Mutating a minibinder against a bacterial nitroreductase family protein

The starting design was a helical minibinder of 88 residues, with its first two helices laid against a largely helical face of a bacterial deazaflavin-dependent oxidoreductase of the nitroreductase family. All structures and binding outcomes described here were computed, and none was measured.

Target sequence: MRLAEKYSFNRIFRFLVLKGLAPGYAVIETTGRKTGQPRQVPVANGLRGDTFWVIAEQGRHADWVRNVEAEPAVRVRVGRRWRRGSAELLPDDDWTARFGSCIPRWNKPFIRALGTDPLTIRIDLDPAPSPEGH

Starting binder sequence: SEREKRRKLLKEMMVLSNEFFKKIAKKIEKEMEKAKKKGGKEGEEALKLLKEAKEELKEKKAEMKEIARKFAKKNGLEDEFDDFYKNN

Backbone model:
């Protein structure tokens, strides 16, 4: 199986995000639907208040999206902070309205050229801890 | 024209991805230098991971280049693809 090679760039990019070397990106942690183990995937930073927006470029074909379908509880890391949240697939959302903020600039022409079926996913994050005490 | 739209899209694919991969490669090199200065077990572990990241970046760059090549071939734009990477 070439699955590990298929996801090798995700390992690099996850590493870079966790080291603070890829500003504008975040990490989503899902629960593996078959193993129960955490799975981390890098995404563009779509944080807007307590809502995190992400476009899944391959829709439901991506393993992490299938994990979300099975277990909506996720964590999202932006900068140095992990926040828990619940993910919801929005198949009726117009993903083109979010294109400019949720897709990395270098990847936009490939999405236009390949004609994939992107899927909007909204993550409702738990409120950030208060400065006074959580 | 339709052909001009396809030519512009191919150029964006090649230019933007090349810029991105160069930027990430520079960041990896800077972190490798930090790891060499830190030294010790922690520096050696960081350097190993960064070398792996550098190699995986080269593989991804080649993958994205191949996708652009196939798009160029499908649209009759192989000369523009070849010219870009010959001068790159």
């Amino acid at each position: 199986m070439r699955l590990a090679e298929k996801y090798s760039f995700n390992r690099i990019f996850r590493f870079l995000v966790l080291k603070g070397l890829a500003p504008g990106y975040a990490v989503i942690e899902t629960t593996g639907r078959k193993t129960g183990q955490p799975r981390q995937v890098p995404v563009a930073n779509g944080l807007r208040g307590d809502t995190f927006w992400v476009i899944a470029e391959q829709g439901r074909h991506a393993d992490w999206v299938r994990n979300v379908e099975a277990e909506p509880a996720v964590r999202v890391r932006v900068g140095r902070r992990w926040r828990r949240g619940s993910a919801e697939l929005l198949p009726d959302d117009d993903w083109t309205a979010r294109f400019g903020s949720c897709i990395p600039r270098w990847n936009k022409p490939f999405i236009r050229a390949l004609g994939t079926d992107p899927l909007t996913i909204r993550i409702d994050l738990d409120p950030a801890p208060s400065p006074e005490g959580h | 024209s339709e052909r001009e739209k396809r030519r512009k899209l191919l150029k964006e694919m090649m230019v933007l991805s090349n810029e991105f991969f160069k930027k990430i490669a520079k960041k990896i090199e800077k972190e490798m230098e930090k790891a060499k200065k830190k030294g010790g077990k922690e520096g050696e572990e960081a350097l190993k991971l960064l070398k792996e990241a550098k190699e995986e970046l080269k593989e991804k760059k080649a993958e994205m280049k191949e996708i652009a090549r196939k798009f160029a071939k499908k649209n009759g734009l192989e000369d523009e693809f070849d010219d870009f990477y010959k001068n790159n």

The binder's first helix ran along the target's Arg105, Trp106, Pro109, Phe110, Arg112 and Ala113 and reached Phe13 and Leu21. Its second helix covered the target's Phe9, Ile12 and Phe15 and also met the patch around Phe110. Each round mutated the current lead, initially this design, and was judged against it.

Round 1 changed serine 17 to threonine, phenylalanine 20 to tyrosine and lysine 26 to glutamate. The serine had touched the target's Phe110, the phenylalanine its Phe13 and Trp106, and the lysine nothing consistently. The set was predicted to be damaging. No reliable bound structure emerged, leaving the responsible mutation unknown.

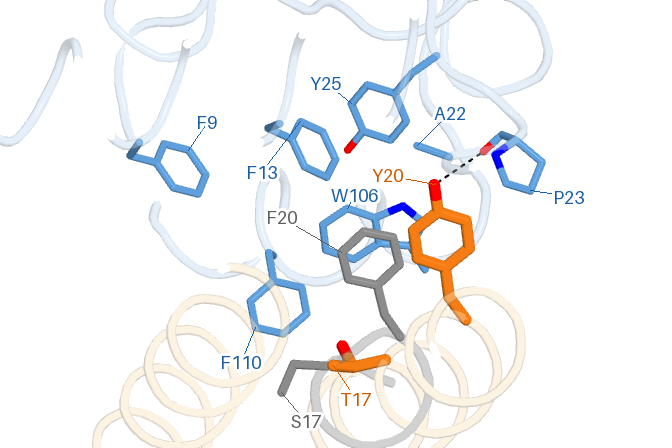
Phenylalanine 20 to tyrosine and serine 17 to threonine near the target's Phe13, Trp106 and Phe110, with old side chains gray, new ones orange and target residues blue. In every panel, a dashed line is a polar contact in that particular model; the description keeps to bonds found in a majority of the models.

Round 2 combined methionine 13 to leucine, leucine 16 to alanine and alanine 53 to tryptophan. The methionine had lain against the target's Pro109, Phe110 and Ala113, the leucine against Arg105, Trp106 and Pro109, and the alanine just beside Ile12. This was predicted to be severely damaging, and the binder could not be placed with confidence. Altered packing on the first helix or crowding by tryptophan could have been responsible.

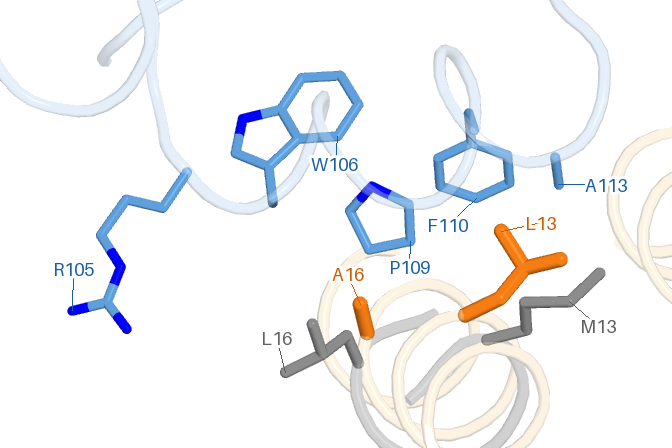
Methionine 13 to leucine and leucine 16 to alanine beside the target's Trp106, Pro109 and Phe110.

Round 3 tried glutamate 12 to glycine, methionine 13 to valine and leucine 57 to phenylalanine. The glutamate had touched the target's Pro109 and formed a salt bridge with Arg112, the methionine had covered the neighboring patch, and the leucine had no steady partner. The prediction was again severely damaging, with no dependable pose. Glycine cannot form a salt bridge, and both it and valine are poorer helix formers than the residues they replaced, which may have contributed.

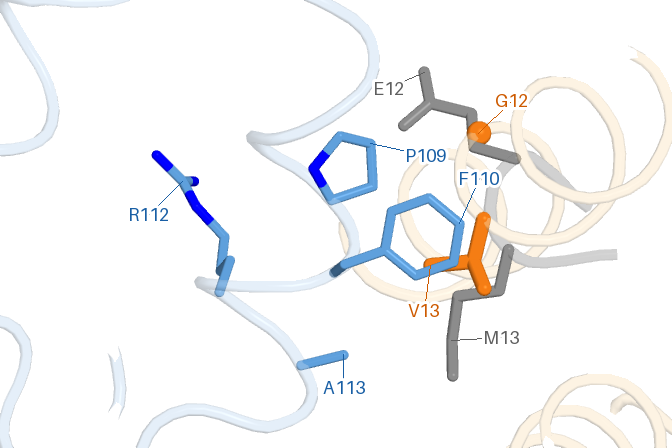
Methionine 13 to valine and glutamate 12 to glycine near the target's Pro109, Phe110 and Arg112.

Round 4 changed serine 17 to leucine, glutamate 31 to serine and glutamate 56 to aspartate. These had contacted, respectively, the target's Phe110, its Leu21, and its Ser8 and Ile12, with a further salt bridge from binder Glu56 to target Arg11. Together the mutations were predicted to be highly damaging. The binding mode became uncertain, so no particular lost contact could be blamed.

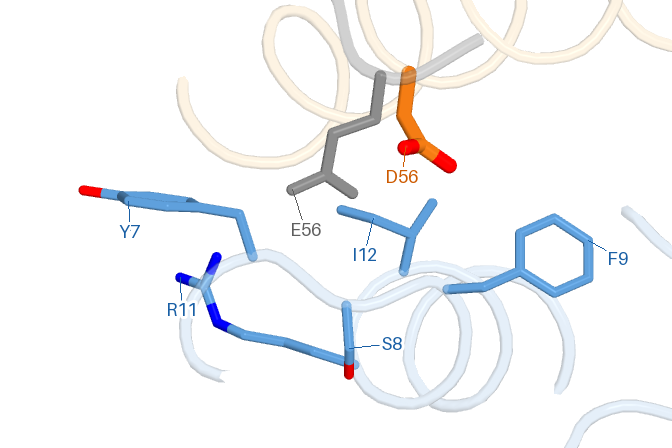
Glutamate 56 to aspartate beside the target's Ser8, Arg11 and Ile12.

Round 5 paired phenylalanine 20 to tyrosine with leucine 49 to lysine, replacing residues that had packed on the target's Phe13 and Trp106 and on its Phe15, respectively. The pair was predicted to be advantageous and became the current lead. The tyrosine kept Trp106, reached the target's Tyr25 and hydrogen-bonded to the backbone of its Pro23. The lysine still lay on Phe15, although binder Glu19 lost its salt bridge to target Arg105. The new hydrogen bond plausibly helped, which would point to the other mutations in round 1 as the trouble there.

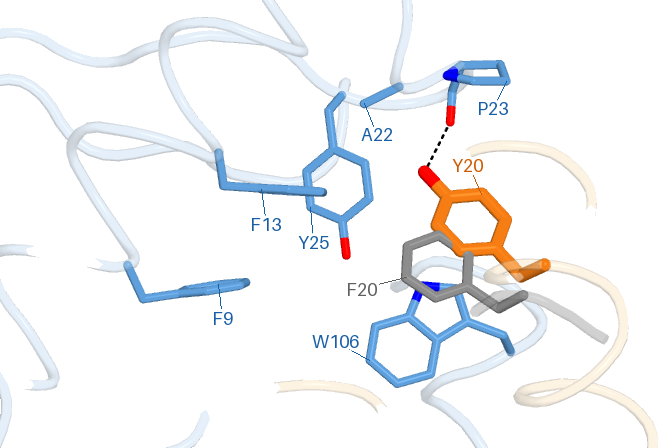
Phenylalanine 20 to tyrosine among the target's Phe13, Pro23, Tyr25 and Trp106.

Round 6 introduced leucine 16 to arginine, alanine 53 to phenylalanine and phenylalanine 71 to leucine. The leucine had rested on the target's Arg105, Trp106 and Pro109, the alanine on its Leu16, and the phenylalanine on its Ala113. These were predicted to be severely damaging, and no trustworthy complex resulted. Possible causes included a positive charge beside the target's Arg105 and too much bulk at binder position 53.

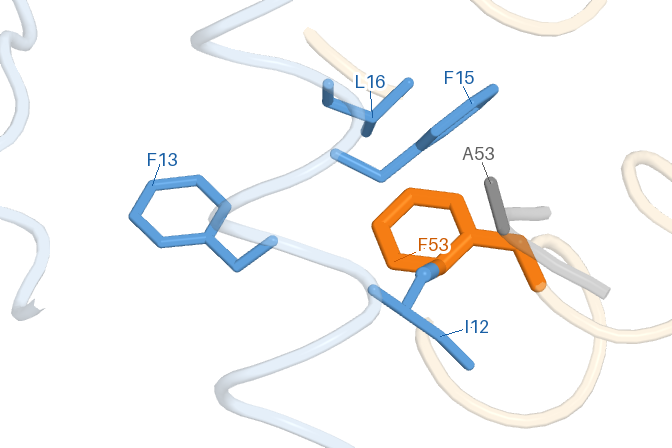
Alanine 53 to phenylalanine near the target's Ile12, Phe15 and Leu16.

Round 7 returned tyrosine 20 to phenylalanine and changed lysine 27 to leucine. The tyrosine had held its hydrogen bond and aromatic contacts, while the lysine had lain across the target's Leu21 and Pro23. The combination was predicted to be damaging. The phenylalanine went back to the target's Phe13 and Trp106 without the hydrogen bond, and the leucine only grazed Leu21. Packing on the target's Leu16 and Trp106 thinned elsewhere, though binder Glu56 gained backbone hydrogen bonds. This supported a role for the tyrosine hydroxyl without isolating it.

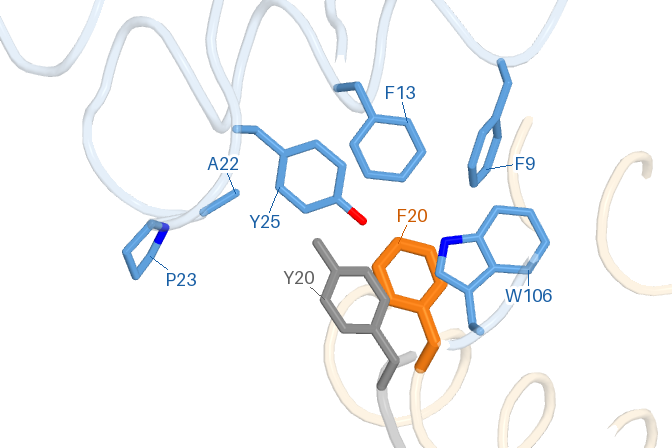
Tyrosine 20 to phenylalanine near the target's Phe13, Pro23, Tyr25 and Trp106.

Round 8 made a single mutation, tyrosine 20 to isoleucine, at the residue linking the target's Pro23, Tyr25 and Trp106. It was predicted to be severely damaging, with no convincing pose. Being hydrophobic was apparently not enough, probably because isoleucine lacks the ring's reach and flat face.

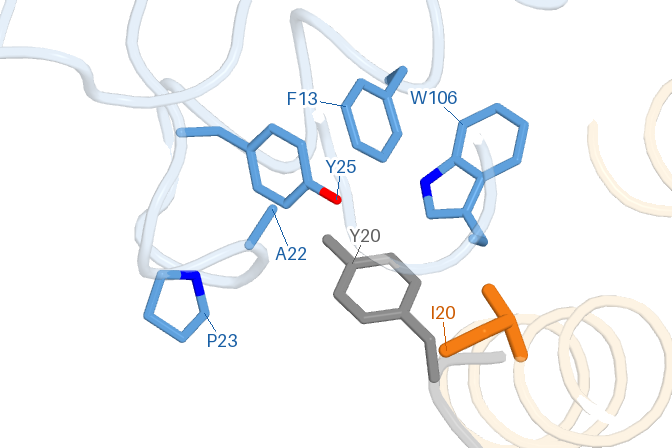
Tyrosine 20 to isoleucine beside the target's Pro23, Tyr25 and Trp106.

Round 9 probed the same contacts with tyrosine 20 to threonine alone. This too was predicted to be highly damaging, and the binder found no settled position. Threonine has a hydroxyl, but presumably holds it too near the helix to reach the target's backbone.

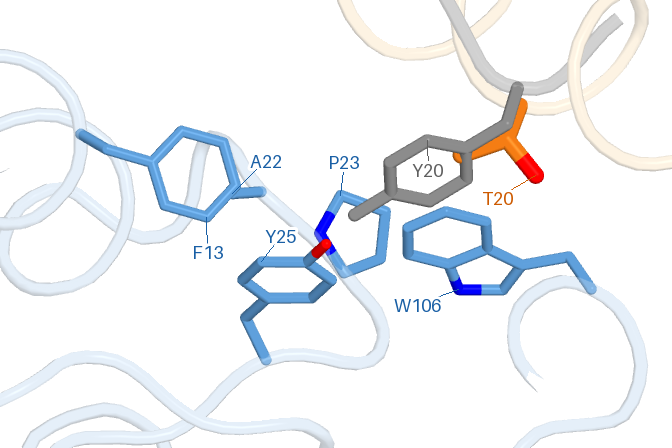
Threonine in place of tyrosine 20, with the target's Pro23, Tyr25 and Trp106.

Round 10 combined methionine 13 to phenylalanine, leucine 16 to methionine and glutamate 63 to arginine. The first two had shared the target's Pro109 and its neighbors, while the glutamate had no regular contact. The outcome was predicted to be severely damaging, and the pose was unreliable. Both interface replacements were hydrophobic, hinting that this patch is sensitive to shape, though the charge reversal could also have mattered.

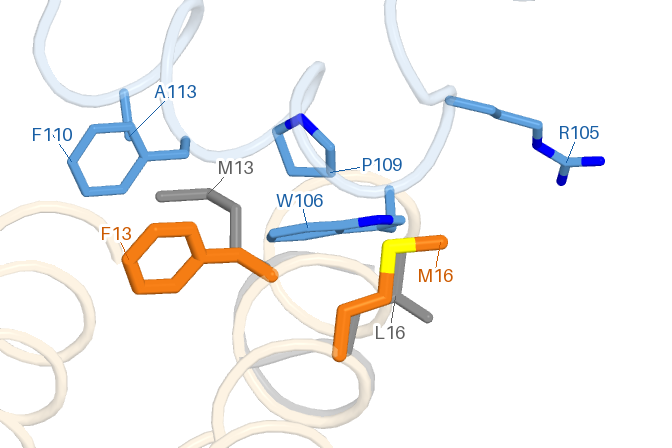
Methionine 13 to phenylalanine and leucine 16 to methionine against the target's Trp106, Pro109 and Phe110.

Round 11 changed glutamate 12 to arginine and tyrosine 20 to lysine, at the residues bonded to the target's Arg112 and Pro23 backbone, respectively. The pair was predicted to be highly damaging, leaving no credible complex. The new arginine probably faced a like charge, while lysine offered length without an aromatic ring.

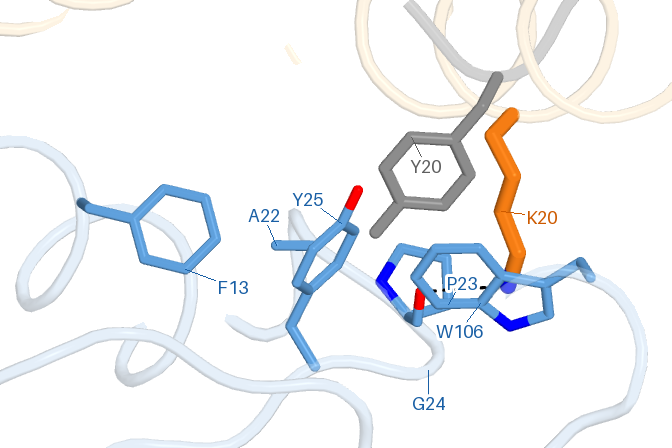
Tyrosine 20 to lysine near the target's Pro23, Tyr25 and Trp106.

Round 12 tried glutamate 12 to aspartate, isoleucine 24 to leucine and leucine 50 to lysine. The originals had touched the target's Pro109 and Arg112, its Pro23, and its Phe15, respectively. These conservative and polar swaps were together predicted to be severely damaging. The shorter aspartate kept Pro109 but lost the salt bridge, the new leucine only brushed the target's Leu16 and Leu21, and the lysine left Phe15. Binder Tyr20 also lost its hydrogen bond, suggesting that several supports weakened at once.

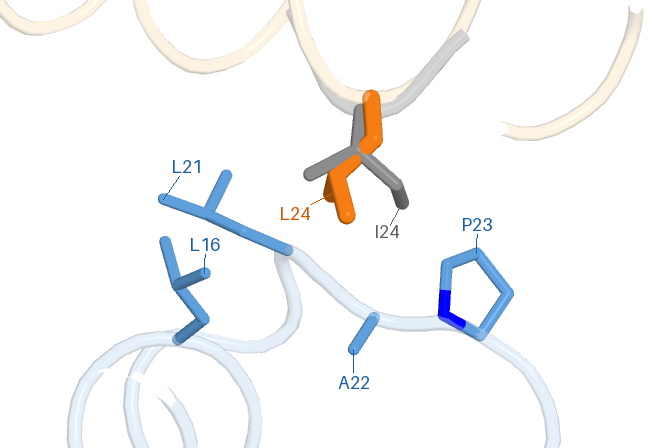
Isoleucine 24 to leucine near the target's Leu16, Leu21, Ala22 and Pro23.

Round 13 introduced alanine 46 to leucine, methionine 64 to valine and tyrosine 85 to aspartate. Only the methionine had steadily contacted the target, at Trp106 and Phe110. The set was predicted to be advantageous and was carried forward. The leucine reached the target's Phe15, the valine kept both aromatic partners, and the aspartate stayed clear. Binder Tyr20 added packing on target Pro23, while binder Met13, Leu16 and Ser17 gave up some contacts. The binder may have settled slightly differently, but no single mutation could be credited.

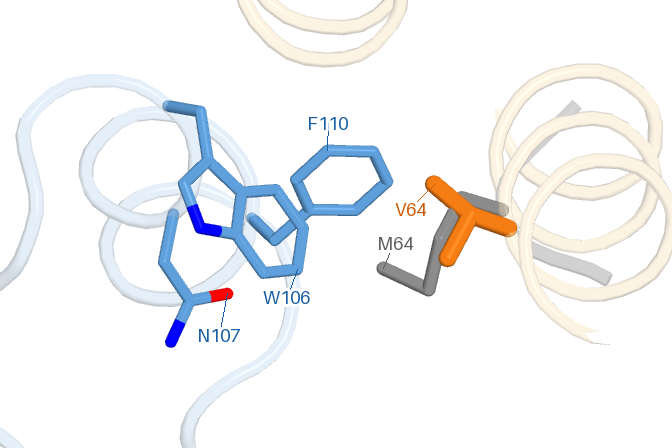
Methionine 64 to valine beside the target's Trp106 and Phe110.

Round 14 changed only isoleucine 24 to valine, at a residue then resting on the target's Ala22. The mutation was predicted to be advantageous and joined the current lead. The valine lightly touched the target's Leu16, Leu21, Ala22 and Pro23, and binder Ala53 gained contact with target Phe15. Removing one carbon probably let the surfaces sit closer together.

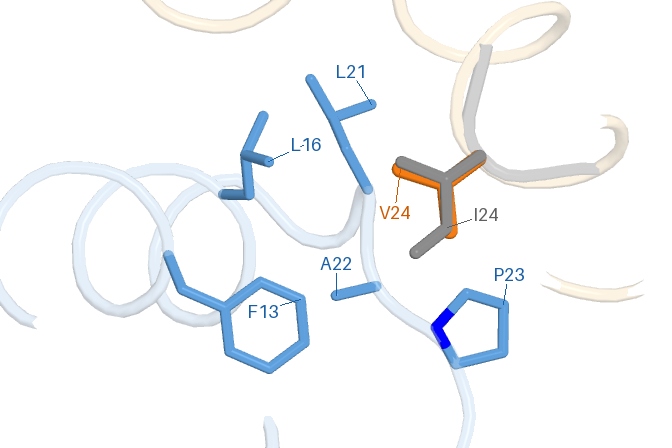
Isoleucine 24 to valine among the target's Leu16, Leu21, Ala22 and Pro23.

Round 15 combined arginine 6 to lysine, lysine 49 to leucine and glutamate 56 to alanine. The arginine had no steady partner, the lysine had touched the target's Phe15, and the glutamate its Ile12. These were predicted to be tolerated, with no clear gain, and were not kept. Positions 49 and 56 retained their partners, and position 6 still had none. Binder Leu46 made contact with target Phe15, and binder Glu52 formed a salt bridge with target Arg11. The neutral result suggested that lysine 49 had not driven the gain in round 5.

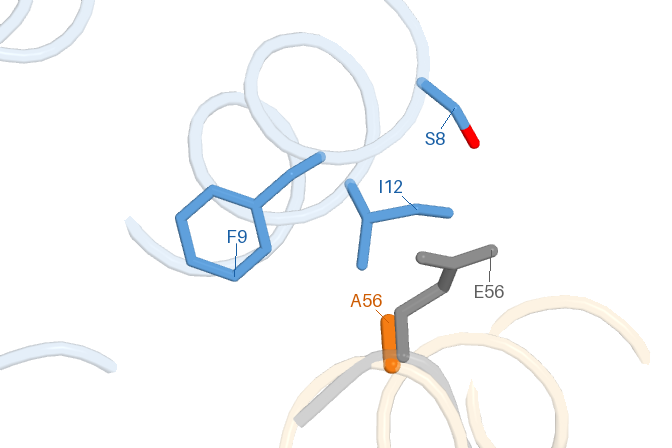
Glutamate 56 to alanine near the target's Ser8, Phe9 and Ile12.

Round 16 changed lysine 23 to glutamine, glutamate 56 to alanine and lysine 61 to alanine. The first had grazed the target's Pro23, the second had packed on its Ile12, and the third had no lasting contact. The trio was predicted to be advantageous and became the current lead. Contacts were unchanged and did not explain the gain. Removing two lysines might have suited this arginine-rich target, but that remained conjecture.

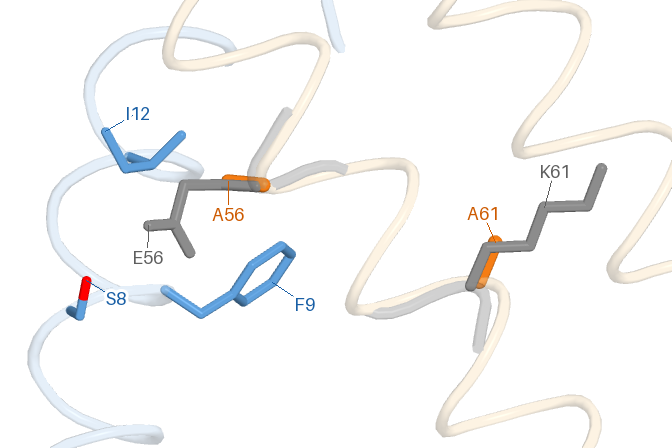
Glutamate 56 to alanine and lysine 61 to alanine, with the target's Ser8, Phe9 and Ile12.

Round 17 tested methionine 14 to leucine, at a position with no steady target contact. It was predicted to be tolerated, making little difference, and was not retained. The leucine likewise stayed off the target, which probably explained the result.

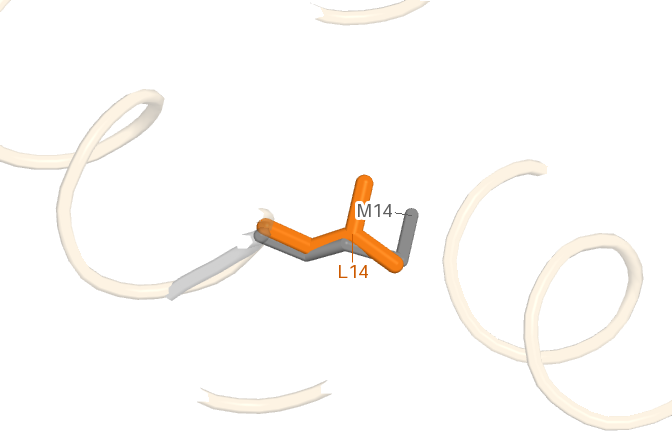
Methionine 14 to leucine, with no target residue close enough to be drawn.

Round 18 combined tyrosine 20 to asparagine, glutamate 52 to aspartate and alanine 68 to proline. The tyrosine had engaged the target's Pro23, Tyr25 and Trp106, the glutamate its Ile12, and the alanine, faintly, its Phe110. The set was predicted to be severely damaging, with no reliable pose. Losing the ring was a likely cause, and proline may also have disrupted the second helix.

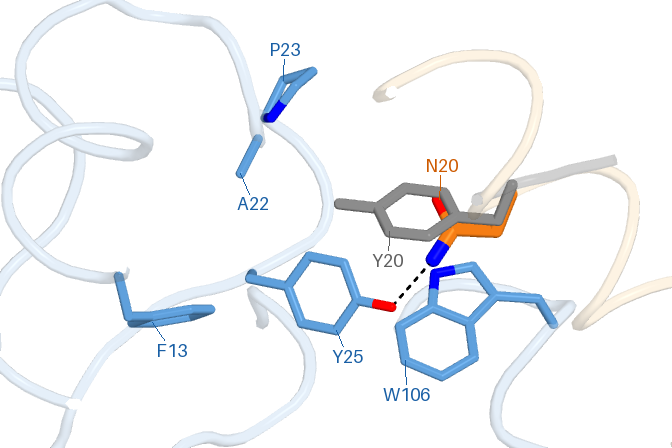
Tyrosine 20 to asparagine near the target's Pro23, Tyr25 and Trp106.

The best design overall came from round 16 and carried the mutations of rounds 5, 13, 14 and 16. It was predicted to bind far better than the start, with a confidently modelled interface.

Final binder sequence: SEREKRRKLLKEMMVLSNEYFKQVAKKIEKEMEKAKKKGGKEGEELLKKLKEAKEALKEKAAEVKEIARKFAKKNGLEDEFDDFDKNN

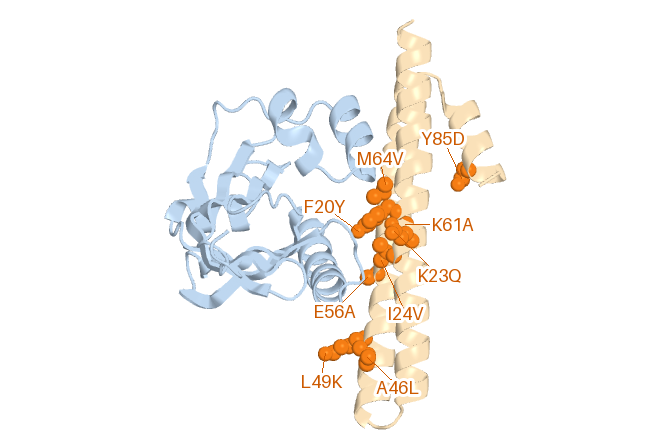
The whole final complex, with the target pale blue, the binder pale orange and side chains that differ from the start as orange spheres.

For this target, the predictions favored an aromatic ring at binder position 20, preferably tyrosine, which packed against the target's Tyr25 and Trp106 and hydrogen-bonded to its Pro23 backbone. Nearby, they favored the smaller valine over isoleucine at position 24. They also supported keeping binder Met13 and Leu16 on the target's hydrophobic patch around Pro109, and binder Glu12 long and acidic enough to pair with target Arg112, although these were only ever mutated alongside other residues.

On the second helix, the favored design placed Val64 and Ile67 on the target's Phe110, Leu50 on its Phe15, and a small Ala53 against its Phe15 and Leu16. Binder positions 49 and 56 were more permissive, accepting leucine or lysine and glutamate or alanine, respectively. The predictions argued most clearly against non-aromatic residues at position 20. More tentatively, they discouraged bulky rings at 53, positive charges facing the target's arginines, and glycine or proline within the binding helices.